Designing an antibody Fv against an HMA domain-containing protein

The target is an HMA domain-containing protein from Bacillaceae: MNEITVSVAGMKGEDCIQRIESALLSLNGIERALADLKEETVTIVYDEEAVEVSAIMQTIEEAGYQPA

The starting Fv, with each chain numbered sequentially and prefixed H: (heavy) or L: (light), while target residues go unprefixed: VH: EVQLVQSGAEVKKPGASVKVSCKASGYIFLYHIIHWVRQAPGQGLEWIGGIYILRGSTFYRRKFQGRVTMTADTSTSTVYMELSSLRSEDTAVYYCARDNPFSGYIDYWGQGTLVTVSS VL: DVQVTQSPSSLSASVGDRVTITCRSSESLEAFGGKNFLSWYLHKPGKAPQLLIYEASNRASGVPDRFSGSGSGTDFTLTISSLQPEDFATYYCQQYDDLPYTFGQGTKVEIK

Backbone model:
């Protein structure tokens, strides 16, 4: 298990928390996703053998947000 | 197969409360938002609010704030919407609906629950 | 709040007709990556609404090719290229970009 914290632009309101976390948690290999609207970050705990960081980043982009 | 099955029709008097249930199956209940949408006779669709199941966090349209409560029972995969201080204009078909977790659009709907408020 | 307004409110058409419905948003619905958070639904009396289009232009699974969505920012269009008997219904656009989420007032498509 690895943990990363990603800066995310485009978070407009509290529904962003649900949208980002729901999208990530539906991806195979994600154990935990915690969005923080105030810090504009998402902290992800994932199985590095099941999912690549590029898939995590793509999932955030597909939800409509810009990862840094 | 994703299914949302709602409780049956209700007849209420003004000032009462109604609690509509929505039982989900065929997907991972925790990872979704359940929305509630109503349609009054001769009117369009109106979004009421939603509940993010994993955090139990709710968000309501301002006109319903203070009258609506949404809750979830994860042991039965069931969401409840309670609307209090009913008025005749609350007569409507009430739908629960699930989001698509990757994009946030509503992809599946319950069959609807008619709530009639009459004196 | 973001308002979405449909045009027309109703129309009469024959089987085989091309039908165009517009939806205008009071604010841009465009997000990162050019994604537009607007969906289209079909609704018949006594049935639940049915998703047709998401992200302005993507057909939902099982939706026939005669349905297409286009537009970006504030102006969106649903097109039915050749109307079928089962397509007589009320159509709604919905924005899901900002809370509260809002629906258009609906467009009733009736048989001529």
């Amino acid at each position: 298990m690895n943990e990363i914290t990603v800066s995310v632009a485009g978070m407009k309101g509290e529904d962003c928390i649900q949208r980002i976390e729901s999208a990530l948690l539906s991806l195979n290999g994600i154990e935990r996703a915690l969005a923080d609207l105030k810090e504009e970050t998402v902290t992800i705990v994932y199985d590095e053998e099941a999912v690549e960081v590029s898939a995590i980043m793509q999932t955030i982009e597909e939800a409509g947000y810009q990862p840094a | 197969e994703v299914q949302l099955v709602q409780s049956g029709a209700e007849v209420k008097k003004p000032g009462a409360s109604v609690k509509v249930s929505c039982k989900a199956s065929g997907y991972i209940f925790l990872y979704h938002i359940i929305h509630w949408v109503r349609q009054a006779p001769g009117q369009g669709l109106e979004w009421i609010g939603g509940i993010y199941i994993l955090r139990g966090s709710t968000f309501y349209r301002r006109k319903f704030q203070g009258r609506v409560t949404m809750t979830a029972d994860t042991s039965t995969s069931t969401v409840y919407m309670e609307l209090s201080s009913l008025r005749s204009e609350d007569t409507a078909v009430y739908y629960c609906a699930r989001d698509n977790p990757f994009s946030g659009y509503i992809d599946y709907w319950g069959q609807g629950t008619l709530v009639t408020v009459s004196s | 709040d973001v308002q979405v307004t449909q045009s027309p409110s109703s129309l009469s058409a024959s089987v085989g007709d091309r039908v165009t419905i517009t939806c205008r948003s009071s604010e841009s619905l465009e997000a990162f990556g050019g994604k537009n958070f607007l969906s289209w639904y079909l609704h018949k009396p006594g049935k639940a609404p049915q998703l047709l289009i998401y992200e302005a232009s993507n057909r939902a699974s099982g939706v026939p090719d005669r349905f297409s969505g286009s537009g970006s920012g504030t102006d969106f269009t649903l097109t039915i290229s050749s109307l079928q008997p089962e397509d007589f219904a009320t159509y709604y656009c919905q924005q899901y970009d900002d809370l509260p989420y809002t629906f258009g007032q609906g467009t009733k498509v009736e048989i001529k």

Nothing here comes from experiment; all structures and binding effects are computational predictions.

What's the binding verdict on H:Ile33Phe, L:Phe32Gly and L:Leu99Asp together?

Result: Indifferent, with no real change predicted. H:Phe33 rests against Gln18, as isoleucine does. L:Gly32 gives up packing on Glu61, Tyr65 and Gln66 and a backbone hydrogen bond with Gly64. L:Asp99 gains a backbone hydrogen bond to Asp15 but brings like charges together. Gains and losses may cancel. The starting design remains the template, the best so far, on which each variant is built.

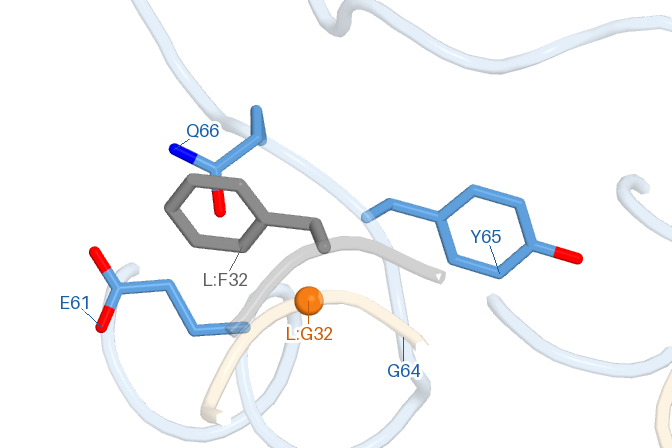
L:Phe32Gly beside Glu61, Gly64, Tyr65 and Gln66, with the old side chain gray, the new one orange and target residues blue. Here and below, any dashes link polar atoms that lie close in one sampled model; the discussion ignores those that don't recur across predictions.

Is there any binding benefit from H:Ser103Trp?

Result: No predicted benefit, and no harm. This CDR-H3 serine only grazes Arg19, and the much larger tryptophan merely brushes Arg19 and Glu62. The template stays.

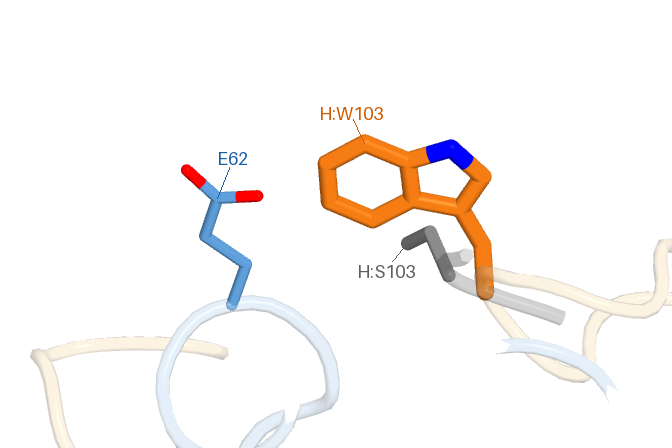
H:Ser103Trp beside target Glu62.

What's the binding outcome of L:Phe32Glu?

Result: A large predicted reduction. The CDR-L1 ring lies against Glu61, Tyr65 and Gln66, whereas the variant cannot be placed reliably on the target. Since glycine is tolerated here in the first variant, losing the ring may not be the whole explanation; a negative charge near Glu61 probably adds repulsion.

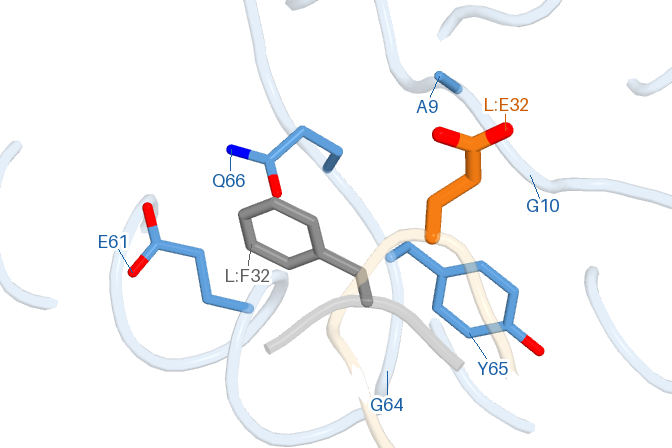
L:Phe32Glu with target Glu61, Gly64, Tyr65 and Gln66.

What happens to affinity when H:Ser57Gly is introduced?

Result: Predicted affinity falls. This CDR-H2 serine has no lasting contact with the target, yet the variant's binding position becomes uncertain. Contacts do not explain this, though glycine may loosen the loop.

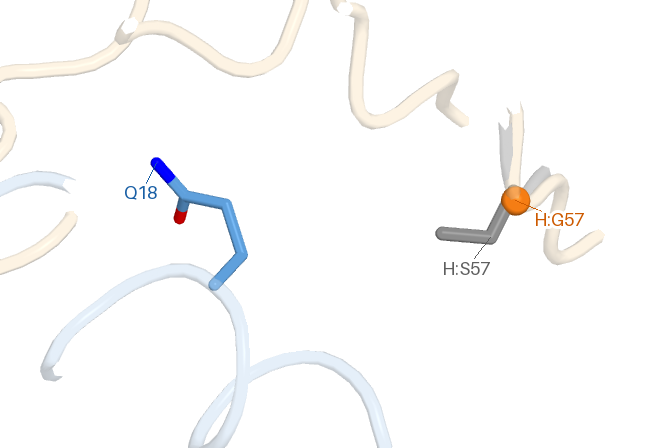
H:Ser57Gly with target Gln18.

Does H:Pro101Ala retain, exceed or fall short of the template's binding?

Result: It exceeds it in the prediction. The CDR-H3 proline packs against Ser22 and Ser26 and shares a backbone hydrogen bond with Ala23. Alanine instead makes a backbone hydrogen bond to Gln18, while L:Lys35 gains a hydrogen bond to Glu62's backbone and contact with Ala63. Removing proline's rigid ring may let the loop settle differently. This variant becomes the template.

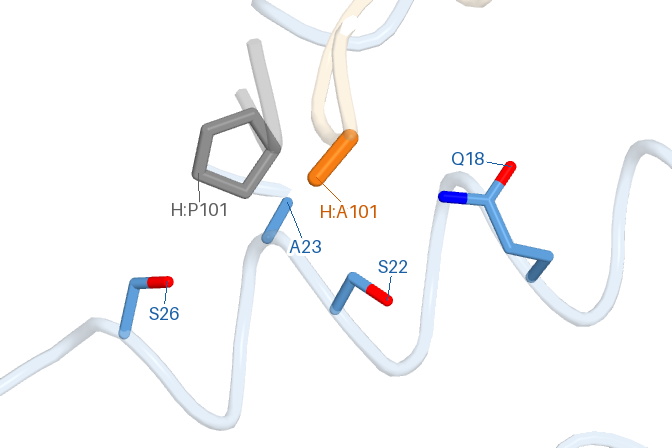
H:Pro101Ala among target Gln18, Ser22, Ala23 and Ser26.

Suppose H:Ile33Leu were present. Would this be a poorer binder?

Result: Yes, it is predicted to be poorer. In CDR-H1, isoleucine reaches both Asp15 and Gln18, while leucine keeps only Gln18. Moving the side chain's branch point seems to cost packing in this template.

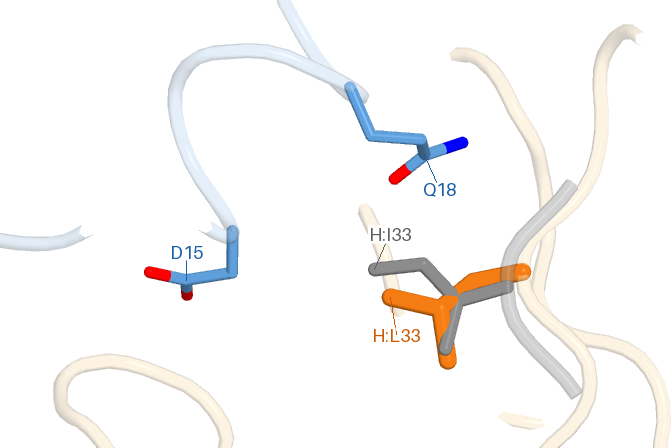
H:Ile33Leu beside target Asp15 and Gln18.

What's the verdict on H:Gly104Asn, L:Tyr96Phe and L:Asp97Lys?

Result: Unfavorable, with far weaker predicted binding and no dependable placement. In the template, H:Gly104 skims Arg19, L:Tyr96 makes a backbone hydrogen bond to it, and L:Asp97 forms a salt bridge with Lys12. Charge reversal or crowding near Arg19 could each be responsible.

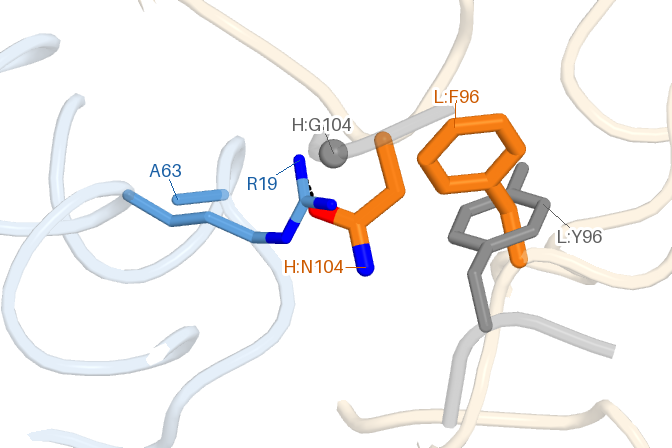
H:Gly104Asn and L:Tyr96Phe with target Arg19 and Ala63.

Any benefit from H:Ser103Trp, H:Gly104Asp and L:Tyr101Asn?

Result: None; the set is a severe predicted liability, and its contacts are uncertain. In the template, both heavy-chain positions border Arg19, and L:Tyr101 in CDR-L3 hydrogen-bonds to Asp15 and Arg19. Tryptophan alone is harmless in the starting design, so suspicion falls on replacing the glycine or shortening the tyrosine.

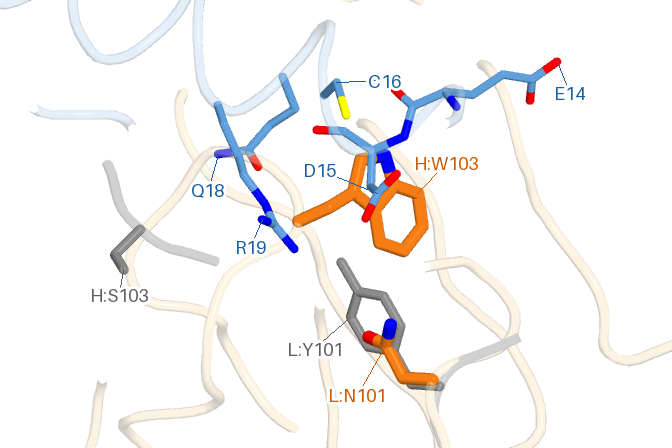
H:Ser103Trp and L:Tyr101Asn, overlaid on the earlier design's pose, near target Glu14, Asp15, Gln18 and Arg19.

What's the outcome of H:Phe102Pro, L:Phe32Gly and L:Leu99Asp?

Result: A large reduction in computed binding, with no trustworthy arrangement. These replacements remove the CDR-H3 ring against Ala23 and Ser26, the CDR-L1 ring against Tyr65 and its neighbors, and the leucine against Asp15. The light-chain pair is tolerated in the first variant, so proline may distort CDR-H3, but the backgrounds differ.

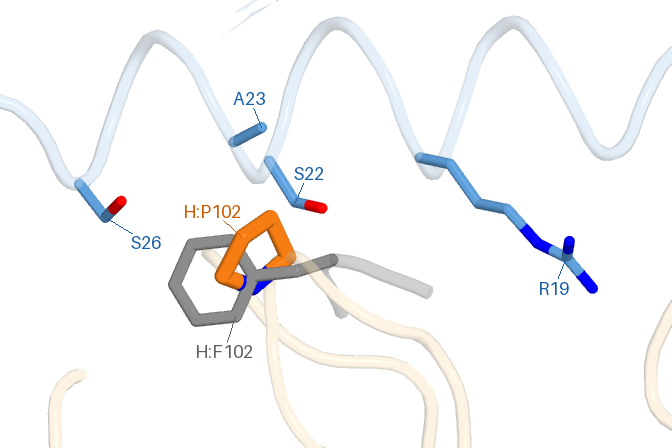
H:Phe102Pro with target Arg19, Ser22, Ala23 and Ser26.

What happens to affinity with H:Phe102Thr, H:Gly104Leu and L:Asp97Arg?

Result: Modelled affinity falls steeply, and no clear binding mode emerges. Threonine replaces the ring on Ala23 and Ser26, leucine adds bulk near Arg19, and arginine turns Lys12's salt-bridge partner positive. Their separate effects are unknown.

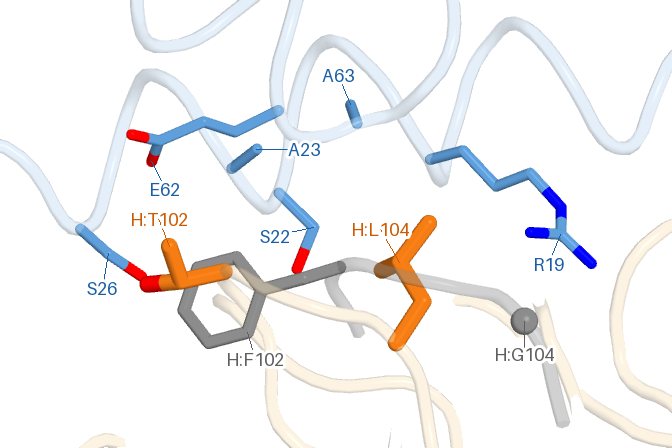
H:Phe102Thr and H:Gly104Leu among target Arg19, Ala23, Ser26, Glu62 and Ala63.

Does a variant with H:Leu54Ile, H:Thr58Ala and L:Phe32Ile match, exceed or fall short of the template?

Result: It falls far short in predicted binding and cannot be positioned with confidence. In CDR-H2, H:Leu54 hardly meets Leu25 and H:Thr58 has no regular partner. L:Phe32 is much more engaged, so a plausible, unproven cause is that branched isoleucine fits poorly where the flat ring lies.

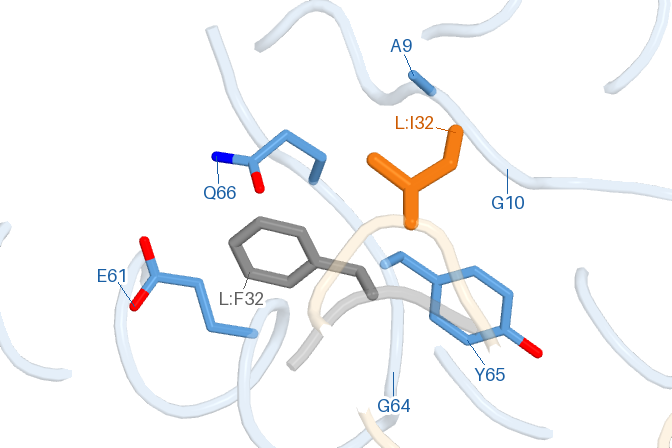
L:Phe32Ile beside target Glu61, Gly64, Tyr65 and Gln66.

Suppose H:Arg55Ile, L:Tyr96Thr and L:Tyr101Lys were present. Would binding be poorer?

Result: Yes, far poorer by prediction, with the complex left unresolved. H:Arg55 packs against Ile17, forms a salt bridge with Glu21 and hydrogen-bonds to Ala35's backbone; isoleucine cannot supply those polar interactions. Changing both tyrosines may also disturb the hydrogen bonds around Asp15 and Arg19.

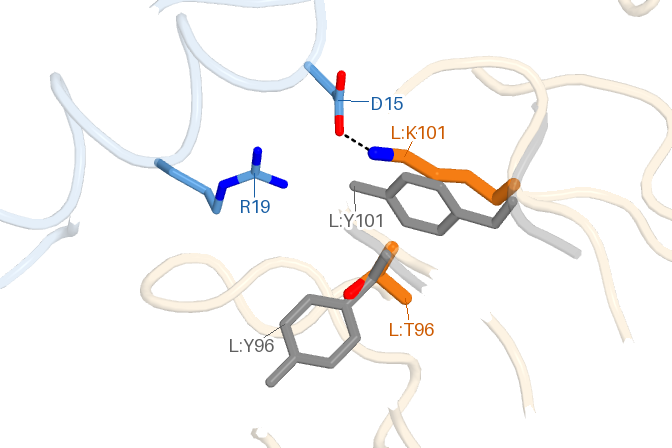
L:Tyr101Lys and L:Tyr96Thr with target Asp15 and Arg19.

What's the verdict on H:Thr58Lys, L:Tyr96Phe and L:Asp97Thr?

Result: Unfavorable, with weaker binding expected. H:Lys58, like the threonine, finds no steady partner, and L:Phe96 preserves the backbone hydrogen bond to Arg19. L:Thr97 loses the Lys12 salt bridge and only grazes Asp15, while L:Lys35 leaves Ala63. These losses may outweigh new Arg19 contacts from H:Ser103 and L:Phe37.

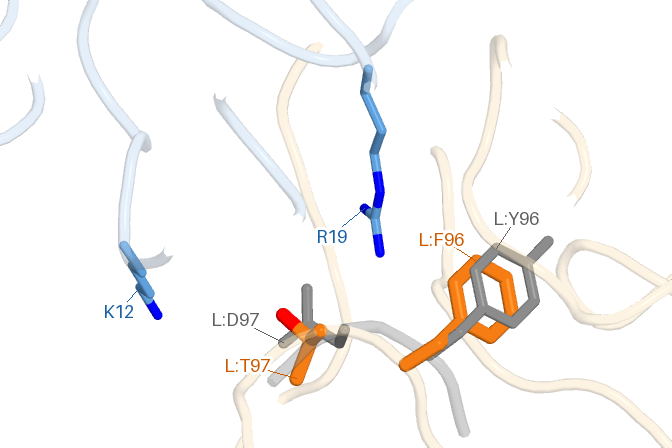
L:Tyr96Phe and L:Asp97Thr beside target Lys12 and Arg19.

Any benefit from H:Asn100Tyr, L:Phe32Asn and L:Tyr101Lys?

Result: None; this is a major computed liability, with no reliable bound structure. H:Asn100 has only a glancing contact with Gln18. Likelier causes are losing the L:Phe32 ring and putting a positive charge where L:Tyr101 meets Arg19, though neither is isolated.

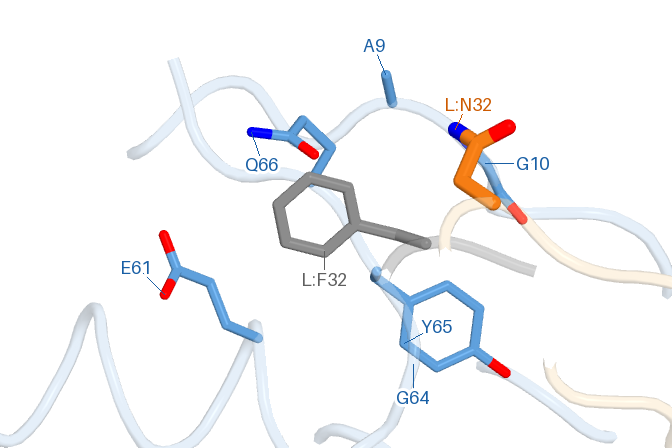
L:Phe32Asn with target Glu61, Gly64, Tyr65 and Gln66.

What's the outcome of H:Asp99Asn, H:Asn100His and H:Phe102Val?

Result: A predicted improvement. H:Asn99 hydrogen-bonds to Gln18, which the aspartate scarcely reaches, while H:His100 loses its position's faint Gln18 contact. H:Val102 keeps Ala23 and trades Ser26 for Ala63, and L:Lys35 loses its Ala63 contact and its bond to Glu62's backbone. A neutral amide and a compact hydrophobic side chain may suit these helices, but the credit is shared. All three replacements enter the template.

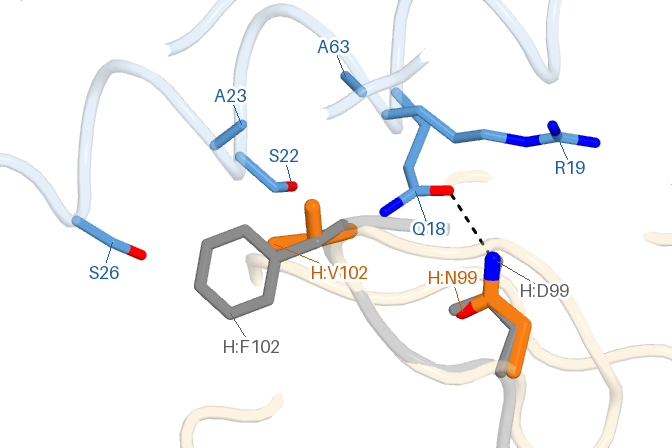
H:Phe102Val and H:Asp99Asn among target Gln18, Ala23, Ser26 and Ala63.

What happens to affinity when H:Asp107Ala is introduced?

Result: Predicted affinity holds steady. Neither side chain at this CDR-H3 position consistently touches the target, and the template is unchanged.

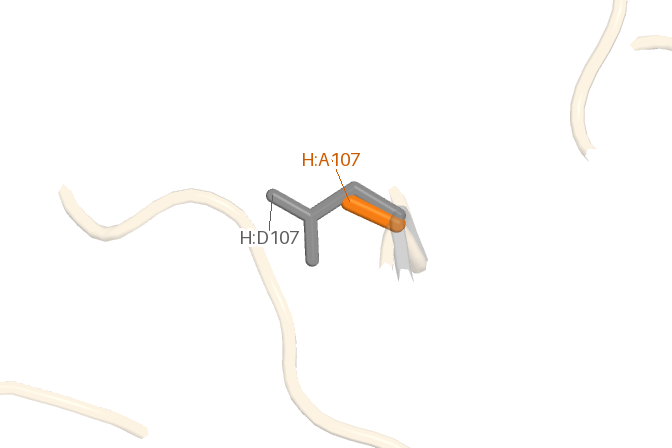
H:Asp107Ala, with no target residue near enough to draw.

Does combining H:Ile33Leu, H:Phe59Tyr and H:Asp107Ala retain, exceed or fall short of the template's binding?

Result: It exceeds it, as modelled, and becomes the template. H:Leu33 again keeps Gln18 but loses Asp15, H:Tyr59 lies against Glu14 as phenylalanine does, and H:Ala107 stays out of contact. Elsewhere, H:Ala101 gains a backbone hydrogen bond with Ala23 and H:Val102 reaches Glu62. Against that, H:Tyr31 and H:Asn99 lose hydrogen bonds to Gln18, H:Tyr52 leaves Ile17, and L:Asp98 approaches the like-charged Asp15.

Tried singly, the leucine hurts an earlier template and the alanine is neutral. The tyrosine or the changed context may therefore matter, but the contacts do not settle it.

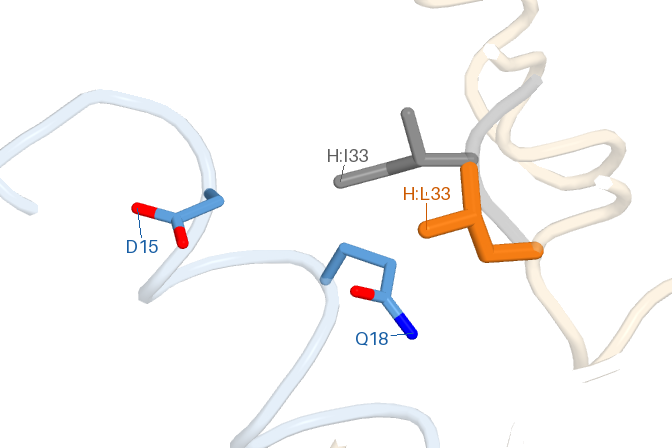
H:Ile33Leu with target Asp15 and Gln18.

Suppose L:Phe37Val were present. Would this be a poorer binder?

Result: Yes, a far poorer one in the prediction. This CDR-L1 ring lies against Arg19, while valine makes no steady contact, and L:Phe32 also loses its backbone bond with Gly64. The ring probably both covers the arginine and supports its own loop.

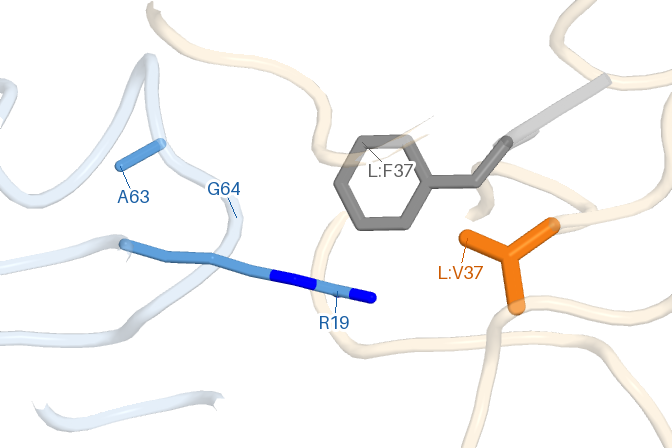
L:Phe37Val beside target Arg19, Ala63 and Gly64.

The best design carries H:Ile33Leu, H:Phe59Tyr, H:Asp99Asn, H:Asn100His, H:Pro101Ala, H:Phe102Val and H:Asp107Ala, with the light chain unchanged. Its interface is confidently modelled, and it is predicted to bind far better than the start.

Its sequence: VH: EVQLVQSGAEVKKPGASVKVSCKASGYIFLYHLIHWVRQAPGQGLEWIGGIYILRGSTYYRRKFQGRVTMTADTSTSTVYMELSSLRSEDTAVYYCARNHAVSGYIAYWGQGTLVTVSS VL: DVQVTQSPSSLSASVGDRVTITCRSSESLEAFGGKNFLSWYLHKPGKAPQLLIYEASNRASGVPDRFSGSGSGTDFTLTISSLQPEDFATYYCQQYDDLPYTFGQGTKVEIK

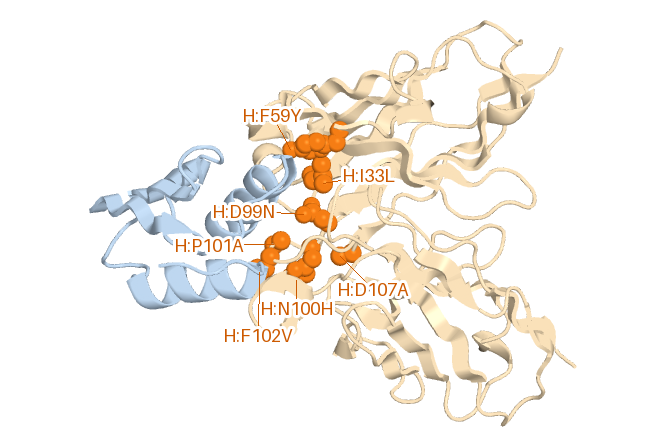
The whole final complex, with the target pale blue, the binder pale orange and side chains that differ from the start as orange spheres.

What, then, does this target want? In the light chain, the predictions favor aromatic residues: L:Phe37 against Arg19, L:Phe32 against Glu61 and the Gly64 to Gln66 loop, and, on less direct evidence, L:Tyr101 bonding to Asp15 and L:Tyr96 making a backbone bond to Arg19. In the heavy chain, the favored design keeps H:Tyr52 and positive H:Arg55 on Glu21, and H:Tyr31 by Ser22 and Leu25. It places small nonpolar residues at Ala23, with H:Ala101 supported on its own and H:Val102 only in combination.

The predictions argue against a negative charge in place of L:Phe32, shrinking L:Phe37, and glycine in place of H:Ser57. Every variant that enlarges H:Gly104 or replaces L:Asp97 or L:Tyr101 also fares worse, though always alongside other replacements.